Antibody Fv designs against a ribbon-helix-helix protein

The target was a bacterial ribbon-helix-helix domain-containing protein.

Target sequence: MGRSTHFRLMNPLEPHTRNVTIGGNRTSIRLERQFWSGLEEIVTREGVPMNALVSRIRASQRGDGSLSSAVRVFIQAYFFALAHNRRPVVPKGYA

Starting Fv, numbered sequentially along each chain: VH: QVQLVQSGAEVKKPGASVKVSCKASGYTFTHHYMHWVRQAPGQGLEWMGEIFPGNGETNYNEKFKSRVTMTRDTSTSTVYMELSSLRSEDTAVYYCARSQLFDALLLWGQGTTVTVSS VL: DIQMTQSPSSLSASVGDRVTITCRASQGSDDDLAWYQQKPGKAPKLLIYSASERQTGVPSRFSGSGSGTDFTFTISSLQPEDIATYYCQQSSDNSYTFGQGTKLEIK

Predicted structure:
């Protein structure tokens, strides 16, 4: 706390790949560093593990978009809602 | 340390009102729903409603909607639940609880016993 | 409103037994079903959320499964400290509903 007012910027478009487990299967997700940081912050705030969160996002997809894109959209929507004093909404997982 | 601390036990007569408080600490108060759940002696859990402290919006169980009011004070990180027109059936332990993103009630207060008797 | 029917209402089992509790929702859901443990005089404790996700710190003998309207909670090998009342809970748009509870005792 109380550190510099900005963080050191690396290439913000450089993607990093991580594996997550969805339905017992390993799946690779490729996200830019800032999105990994955002996702990790949501995990901490909500007390839910990353696999659970990503699995829920995957389950809400209709098979027409990339998982990485869906995760980025969710991260943006989460923090946008909080910035406007509104409850973040998680996509529903049934179809 | 993350915790929810509730006000002390209350004894009320039928027809009165009760206001229970729940003070949050250790997390960002305005970013998570707070819920109220009650439990009559020997009975199960009953959801009464929720408030989002970030904007004060509430959703009440229809059973209580005409008698319950939930409010918050962001300067003290405290939510309140007021139940009016008390009956003996309202004798219960009243819990506040904070939900997490998947709508599970992760953090619970210690409970407040409200006894309604003539 | 969704109603939750929990079975059984009470049950008695021996240490080491496999224990199964079920919940049935009156209408389909998005699998946001949670299971709670409550010991006498204490607040409920979250064990399982999203039907099958174990909360951090919860022993692996506790598990949940199911989807739609039918959900199952299992203790794979009952321990003495697992004596409690167990509740399921489902959320829907702007509403939360608990099952009536299952009181678990050691025989």
């Amino acid at each position: 706390m109380g550190r510099s007012t900005h963080f050191r910027l690396m290439n913000p478009l450089e993607p990093h790949t991580r594996n997550v487990t969805i339905g017992g299967n390993r799946t690779s997700i490729r996200l830019e560093r800032q999105f990994w940081s955002g996702l990790e912050e949501i995990v901490t705030r909500e007390g839910v593990p990353m696999n659970a969160l990503v699995s829920r996002i995957r389950a809400s997809q209709r098979g027409d978009g990339s998982l990485s894109s869906a995760v980025r959209v969710f991260i943006q929507a989460y923090f946008f809602a909080l910035a406007h004093n509104r409850r973040p909404v998680v996509p529903k997982g049934y179809a | 340390q993350v915790q929810l601390v509730q006000s002390g036990a209350e004894v009320k007569k039928p027809g009165a009102s009760v206001k229970v408080s729940c003070k949050a600490s250790g997390y960002t108060f305005t970013h998570h729903y707070m819920h109220w759940v009650r439990q009559a002696p020997g009975q199960g859990l009953e959801w009464m409603g929720e408030i989002f402290p970030g904007n004060g919006e509430t959703n009440y169980n229809e059973k209580f909607k005409s008698r319950v009011t939930m409010t918050r004070d962001t300067s003290t990180s405290t939510v309140y639940m007021e139940l009016s027109s008390l009956r003996s059936e309202d004798t219960a332990v009243y819990y506040c609880a904070r939900s997490q993103l998947f709508d599970a009630l992760l953090l619970w207060g210690q409970g407040t016993t409200v006894t309604v008797s003539s | 409103d969704i109603q939750m029917t929990q079975s059984p209402s009470s049950l008695s089992a021996s240490v080491g037994d496999r224990v199964t509790i079920t919940c049935r929702a009156s209408q389909g859901s998005d699998d946001d079903l949670a299971w709670y443990q409550q010991k006498p005089g204490k607040a409920p404790k979250l064990l399982i959320y999203s039907a099958s996700e174990r909360q951090t710190g919860v022993p692996s003998r506790f598990s949940g499964s199911g989807s739609g309207t039918d959900f199952t909670f299992t203790i794979s090998s009952l321990q003495p400290e697992d004596i409690a009342t167990y509740y399921c809970q489902q959320s829907s748009d702007n509403s939360y509903t608990f099952g009536q509870g299952t009181k678990l005792e050691i025989k």

All structures and binding changes described here were predicted by a computational model, and none was observed in an experiment.

The first design carried heavy Leu101Ile in CDR-H3, and predicted affinity rose. The leucine had rested against target Glu46, Phe74, Tyr78 and Val90, with its backbone hydrogen-bonded to Glu46. Isoleucine kept all of this and also reached target Val89. The two side chains are the same size, but isoleucine branches closer to the backbone, a shape that probably fitted this largely hydrophobic patch better. The substitution was carried forward.

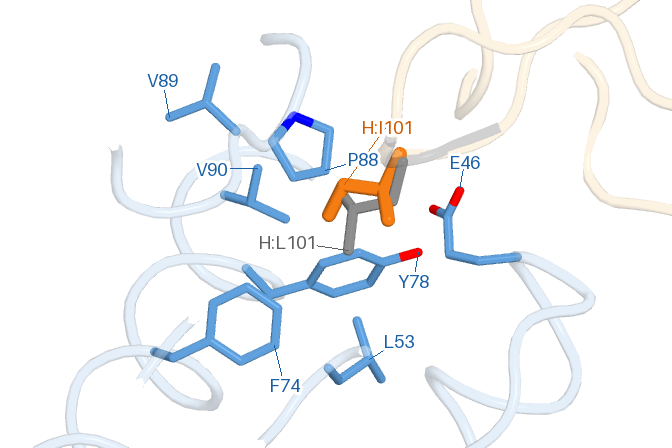
Heavy Leu101Ile, with the old side chain in gray, the new one in orange and target residues, including Glu46, Phe74, Tyr78, Val89 and Val90, in blue. Throughout, dashed lines are the polar contacts of just the one model drawn; the text counts only contacts that most of the models share.

Light Ser92Tyr in CDR-L3 left predicted affinity about level with the best design so far. The serine had made no stable contact, and the much larger tyrosine only grazed target Lys92. Elsewhere, heavy Gln100 settled against target Val48 and light Tyr49 against target Ala52, while the salt bridge to target Arg56 passed from light Asp32 to light Asp31. These rearrangements brought no apparent net benefit, and the serine stayed.

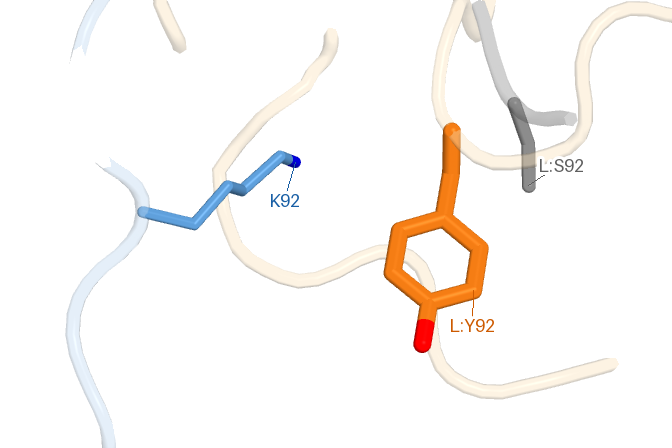
Light Ser92Tyr beside target Lys92.

With light Asp30Ser in CDR-L1, predicted affinity was essentially unchanged. The aspartate had only brushed target Lys92, and the serine made an equally marginal contact with target Gly93. The negative charge seemed to contribute little here, and the substitution was not kept.

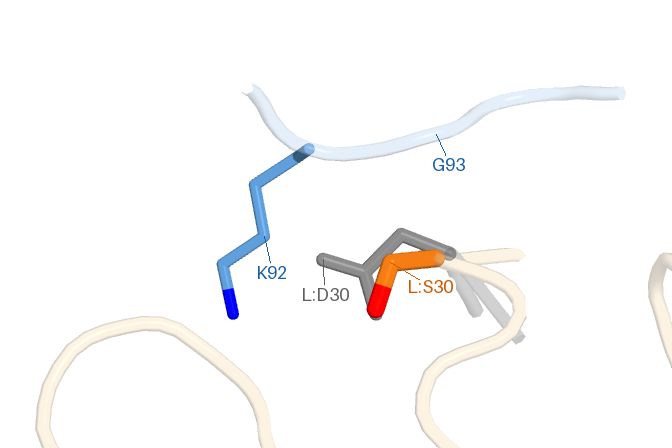
Light Asp30Ser with target Lys92 and Gly93.

The next design, light Glu53Ile in CDR-L2, also made little difference to predicted affinity. The glutamate had lain against Ala52 in a target helix, whereas isoleucine hardly reached it. A more hydrophobic side chain generally helps only if it can be buried, and this one apparently found little to cover. The glutamate was retained.

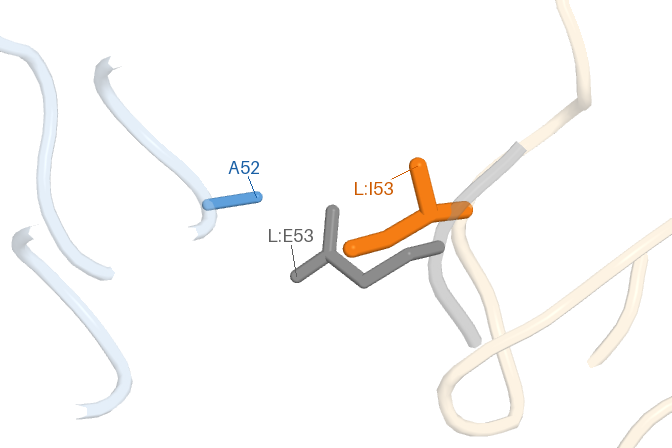
Light Glu53Ile next to target Ala52.

Heavy Gly54Asn in CDR-H2 made predicted affinity fall. The glycine had scarcely met target Asn85, while the asparagine pressed against it and formed a hydrogen bond. Heavy His32 also gained a hydrogen bond to the backbone of target Arg45. These added contacts did not explain the loss. Glycine can adopt backbone angles that cost other residues more, so the loop may have preferred it, and it remained in place.

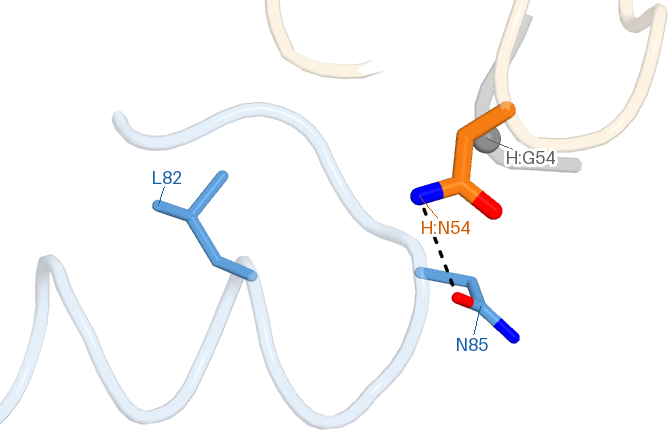
Heavy Gly54Asn with target Leu82 and Asn85.

When heavy Leu106Gln was introduced in CDR-H3, predicted affinity rose. The leucine had only skimmed target Glu46 and Gly47, but glutamine hydrogen-bonded to the backbone of both. A target helix gives way to a loop here, and such places often leave backbone groups free to pair with an amide, which a leucine side chain cannot offer. That probably accounted for the gain. This design, which also held heavy Ile101, became the best design so far.

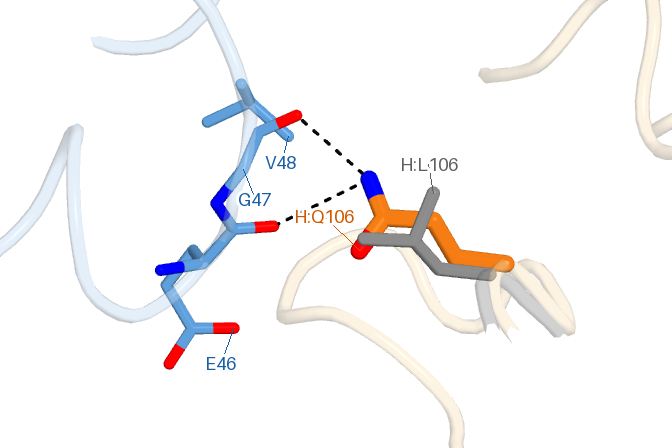
Heavy Leu106Gln alongside target Glu46, Gly47 and Val48.

Light Asp30Ser was then tried on this new background, and predicted affinity again held steady. This time the aspartate had been lying against target Lys92, and the serine kept only a faint contact with it. Loosening that contact had no evident cost, which again suggested a minor role for the position. The substitution was left out.

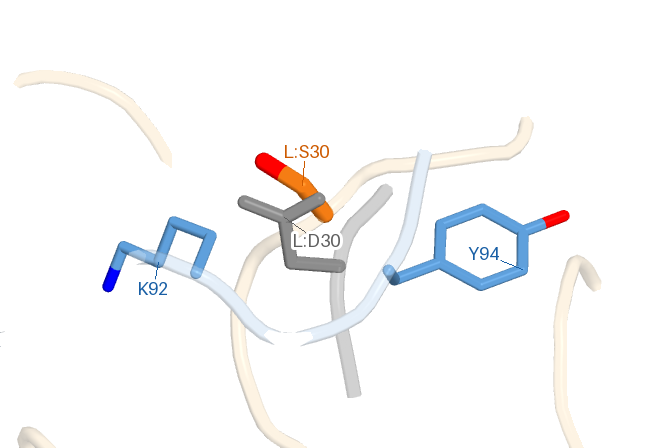
Light Asp30Ser with target Lys92 and Tyr94.

Heavy Tyr33Asp in CDR-H1 brought a rise in predicted affinity. The tyrosine had leaned on target Arg87, and the aspartate preserved that contact while adding a salt bridge. At the same time, heavy Asp103 lost its own salt bridge to Arg87. The arginine had thus exchanged one acidic partner for another, and heavy position 33 may simply have been the better place from which to meet its positive charge. The substitution joined the earlier two in the best design so far.

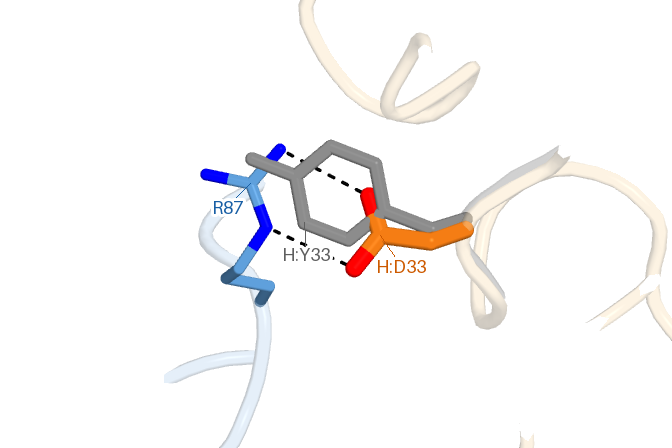
Heavy Tyr33Asp beside target Arg87.

A design with heavy His31Asp, also in CDR-H1, had about the same predicted affinity as the best design so far. The histidine's hydrogen bond to target Arg45 became a salt bridge, and the contact with target Leu82 persisted. Charged groups must shed water to pair, and that cost may have cancelled the extra attraction. The histidine was kept.

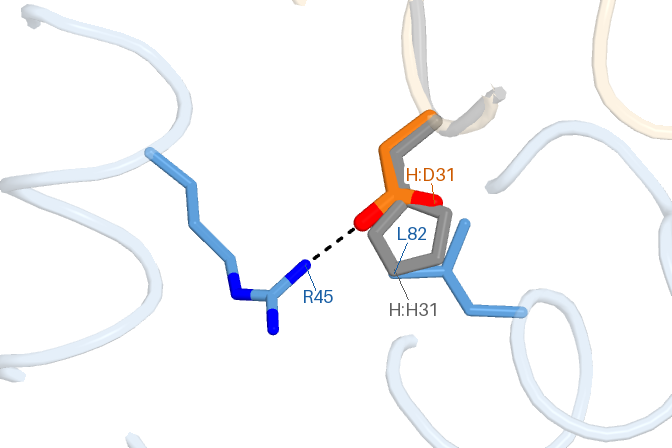
Heavy His31Asp with target Arg45 and Leu82.

After heavy Gln106Met in CDR-H3, predicted affinity barely moved. Methionine gave up the hydrogen bonds to the backbone of target Glu46 and Gly47 and only brushed Glu46. Meanwhile, heavy Phe52 gained a contact with target Pro88, and heavy Asp103 formed a salt bridge with target Lys92. Those gains may have offset the loss, or part of glutamine's advantage over leucine may have come from a long, flexible shape that methionine shares. Glutamine stayed, although its hydrogen bonds did not appear indispensable.

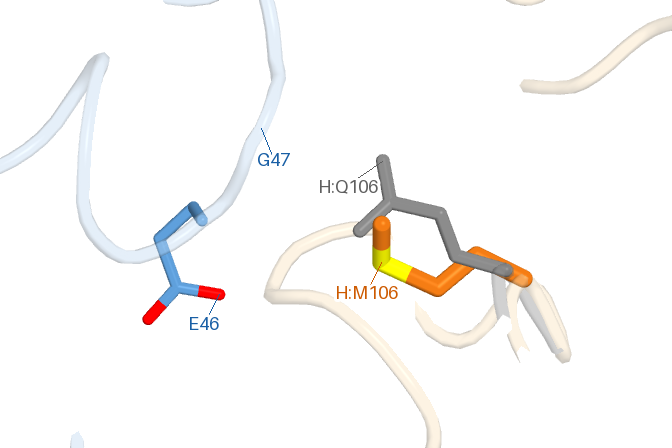
Heavy Gln106Met near target Glu46 and Gly47.

Heavy Phe52Tyr in CDR-H2 produced no clear change in predicted affinity. Both rings lay against target Arg86 and Arg87. The tyrosine added a hydrogen bond to the backbone of Arg86, and heavy Glu57 gained a salt bridge with the same target residue. The new polar contacts may have been worth little more than the interactions with water that they replaced. The phenylalanine was retained.

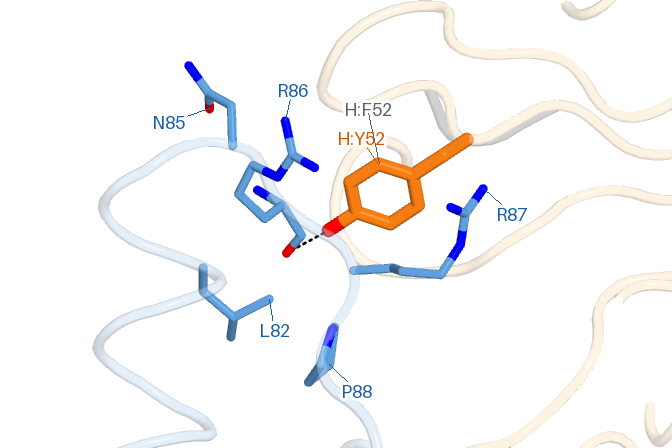
Heavy Phe52Tyr with target Leu82, Asn85, Arg86, Arg87 and Pro88.

With heavy His32Arg in CDR-H1, predicted affinity fell. The histidine had sat against target Glu46. Arginine did so too, adding a salt bridge to it and a hydrogen bond to the backbone of target Arg45, so the contacts alone did not account for the result. Possible costs included immobilizing a long side chain and bringing a positive charge close to target Arg45. The substitution was dropped.

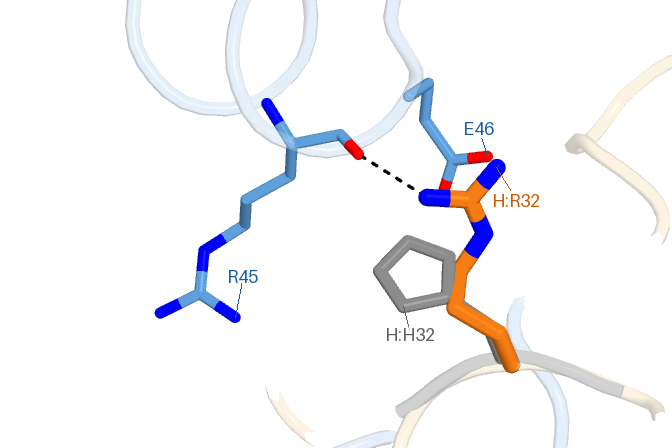
Heavy His32Arg beside target Arg45 and Glu46.

Heavy Ile101Ser returned to CDR-H3, and predicted affinity fell sharply. Serine preserved the backbone hydrogen bond to target Glu46 and still touched Glu46 and Val90, but it lost the isoleucine's contacts with target Phe74, Tyr78, Pro88 and Val89. Heavy Asn55 also stopped resting against target Asn85. The small polar side chain most likely left the hydrophobic patch unfilled. Together with the leucine comparison, this suggested that nonpolar bulk mattered greatly here and that shape refined the fit. Isoleucine was kept.

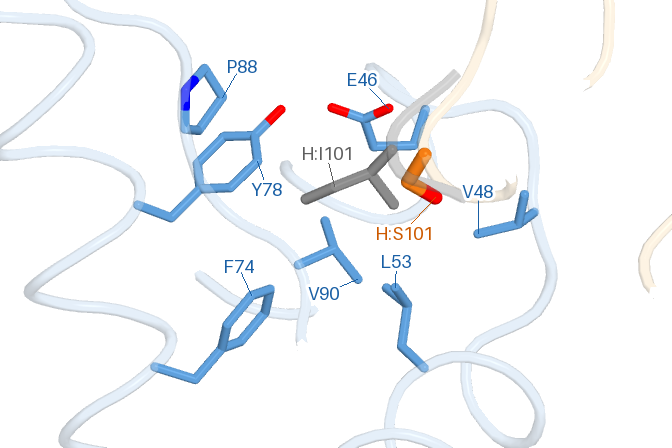
Heavy Ile101Ser among target residues including Glu46, Phe74, Tyr78, Pro88 and Val90.

For light Asp93Ser in CDR-L3, predicted affinity stayed about the same. The aspartate had formed a salt bridge with target Lys92, whereas serine had no lasting contact with the target. An ion pair with a flexible lysine on a loop is often weak, which could explain why its removal was tolerated. The aspartate remained.

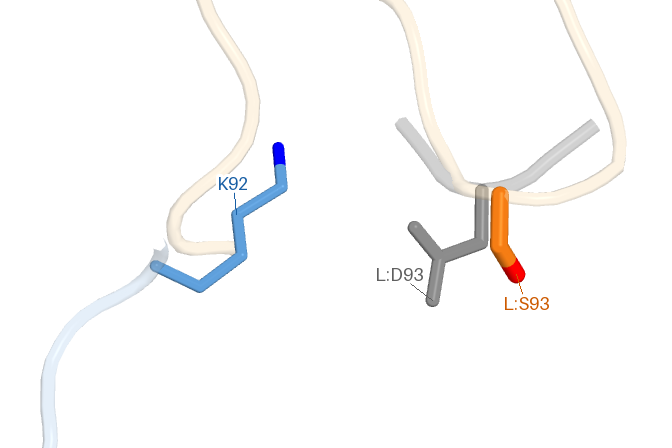
Light Asp93Ser near target Lys92.

Heavy Asn55Trp in CDR-H2 led to a fall in predicted affinity. The asparagine had lain against target Asn85 and hydrogen-bonded to its backbone. Tryptophan still touched Asn85 but bonded to the backbone of target His84 instead, and heavy Phe52 picked up contacts with target Asn85 and Pro88. The contacts gave no clear cause, though the bulky ring may have suited this polar spot less well than the small amide. The substitution was not carried forward.

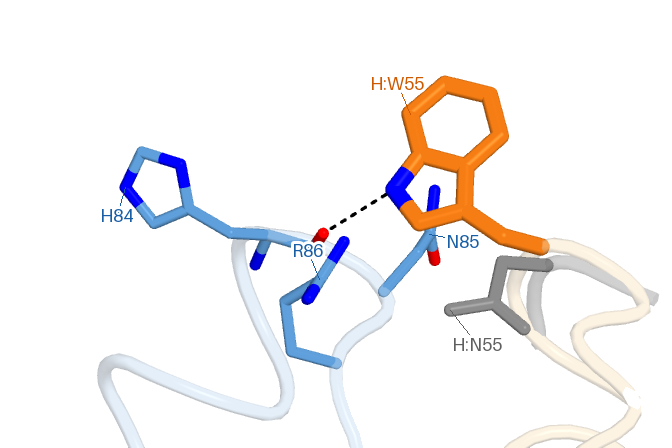
Heavy Asn55Trp with target His84, Asn85 and Arg86.

The best design overall was heavy Tyr33Asp/Leu101Ile/Leu106Gln with the light chain unchanged. Its predicted affinity had risen far above that of the starting Fv, and its interface was modelled with confidence.

Final sequence: VH: QVQLVQSGAEVKKPGASVKVSCKASGYTFTHHDMHWVRQAPGQGLEWMGEIFPGNGETNYNEKFKSRVTMTRDTSTSTVYMELSSLRSEDTAVYYCARSQIFDALQLWGQGTTVTVSS VL: DIQMTQSPSSLSASVGDRVTITCRASQGSDDDLAWYQQKPGKAPKLLIYSASERQTGVPSRFSGSGSGTDFTFTISSLQPEDIATYYCQQSSDNSYTFGQGTKLEIK

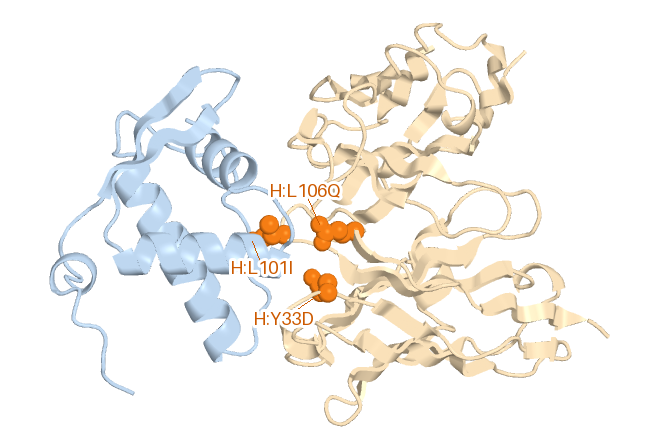
The whole final complex, with the target in pale blue, the Fv in pale orange and the side chains of heavy Tyr33Asp/Leu101Ile/Leu106Gln as orange spheres.

Against this target, the predictions favored a hydrophobic center supplied by CDR-H3. Heavy position 101 needed a sizeable nonpolar side chain against target Phe74, Tyr78 and Pro88 to Val90, with isoleucine ahead of leucine and far ahead of serine. Heavy Phe102 covered target Val48, Ala52, Leu53, Arg56 and Val90, although it was never varied. Around this center, the predictions favored aspartate at heavy position 33 to pair with target Arg87, and glutamine at heavy position 106 by the backbone of target Glu46 and Gly47, where methionine did about as well. Histidine or aspartate served at heavy position 31, and phenylalanine or tyrosine at heavy position 52.

The light chain met target Arg56 through Asp32 and Ser50, neither of which was substituted, and the changes tried at light positions 30, 53, 92 and 93 were neutral. The predictions argued most strongly against a small polar residue at heavy position 101. They also disfavored the larger side chains tried in place of heavy His32, Gly54 and Asn55, even though each of those designs formed new contacts.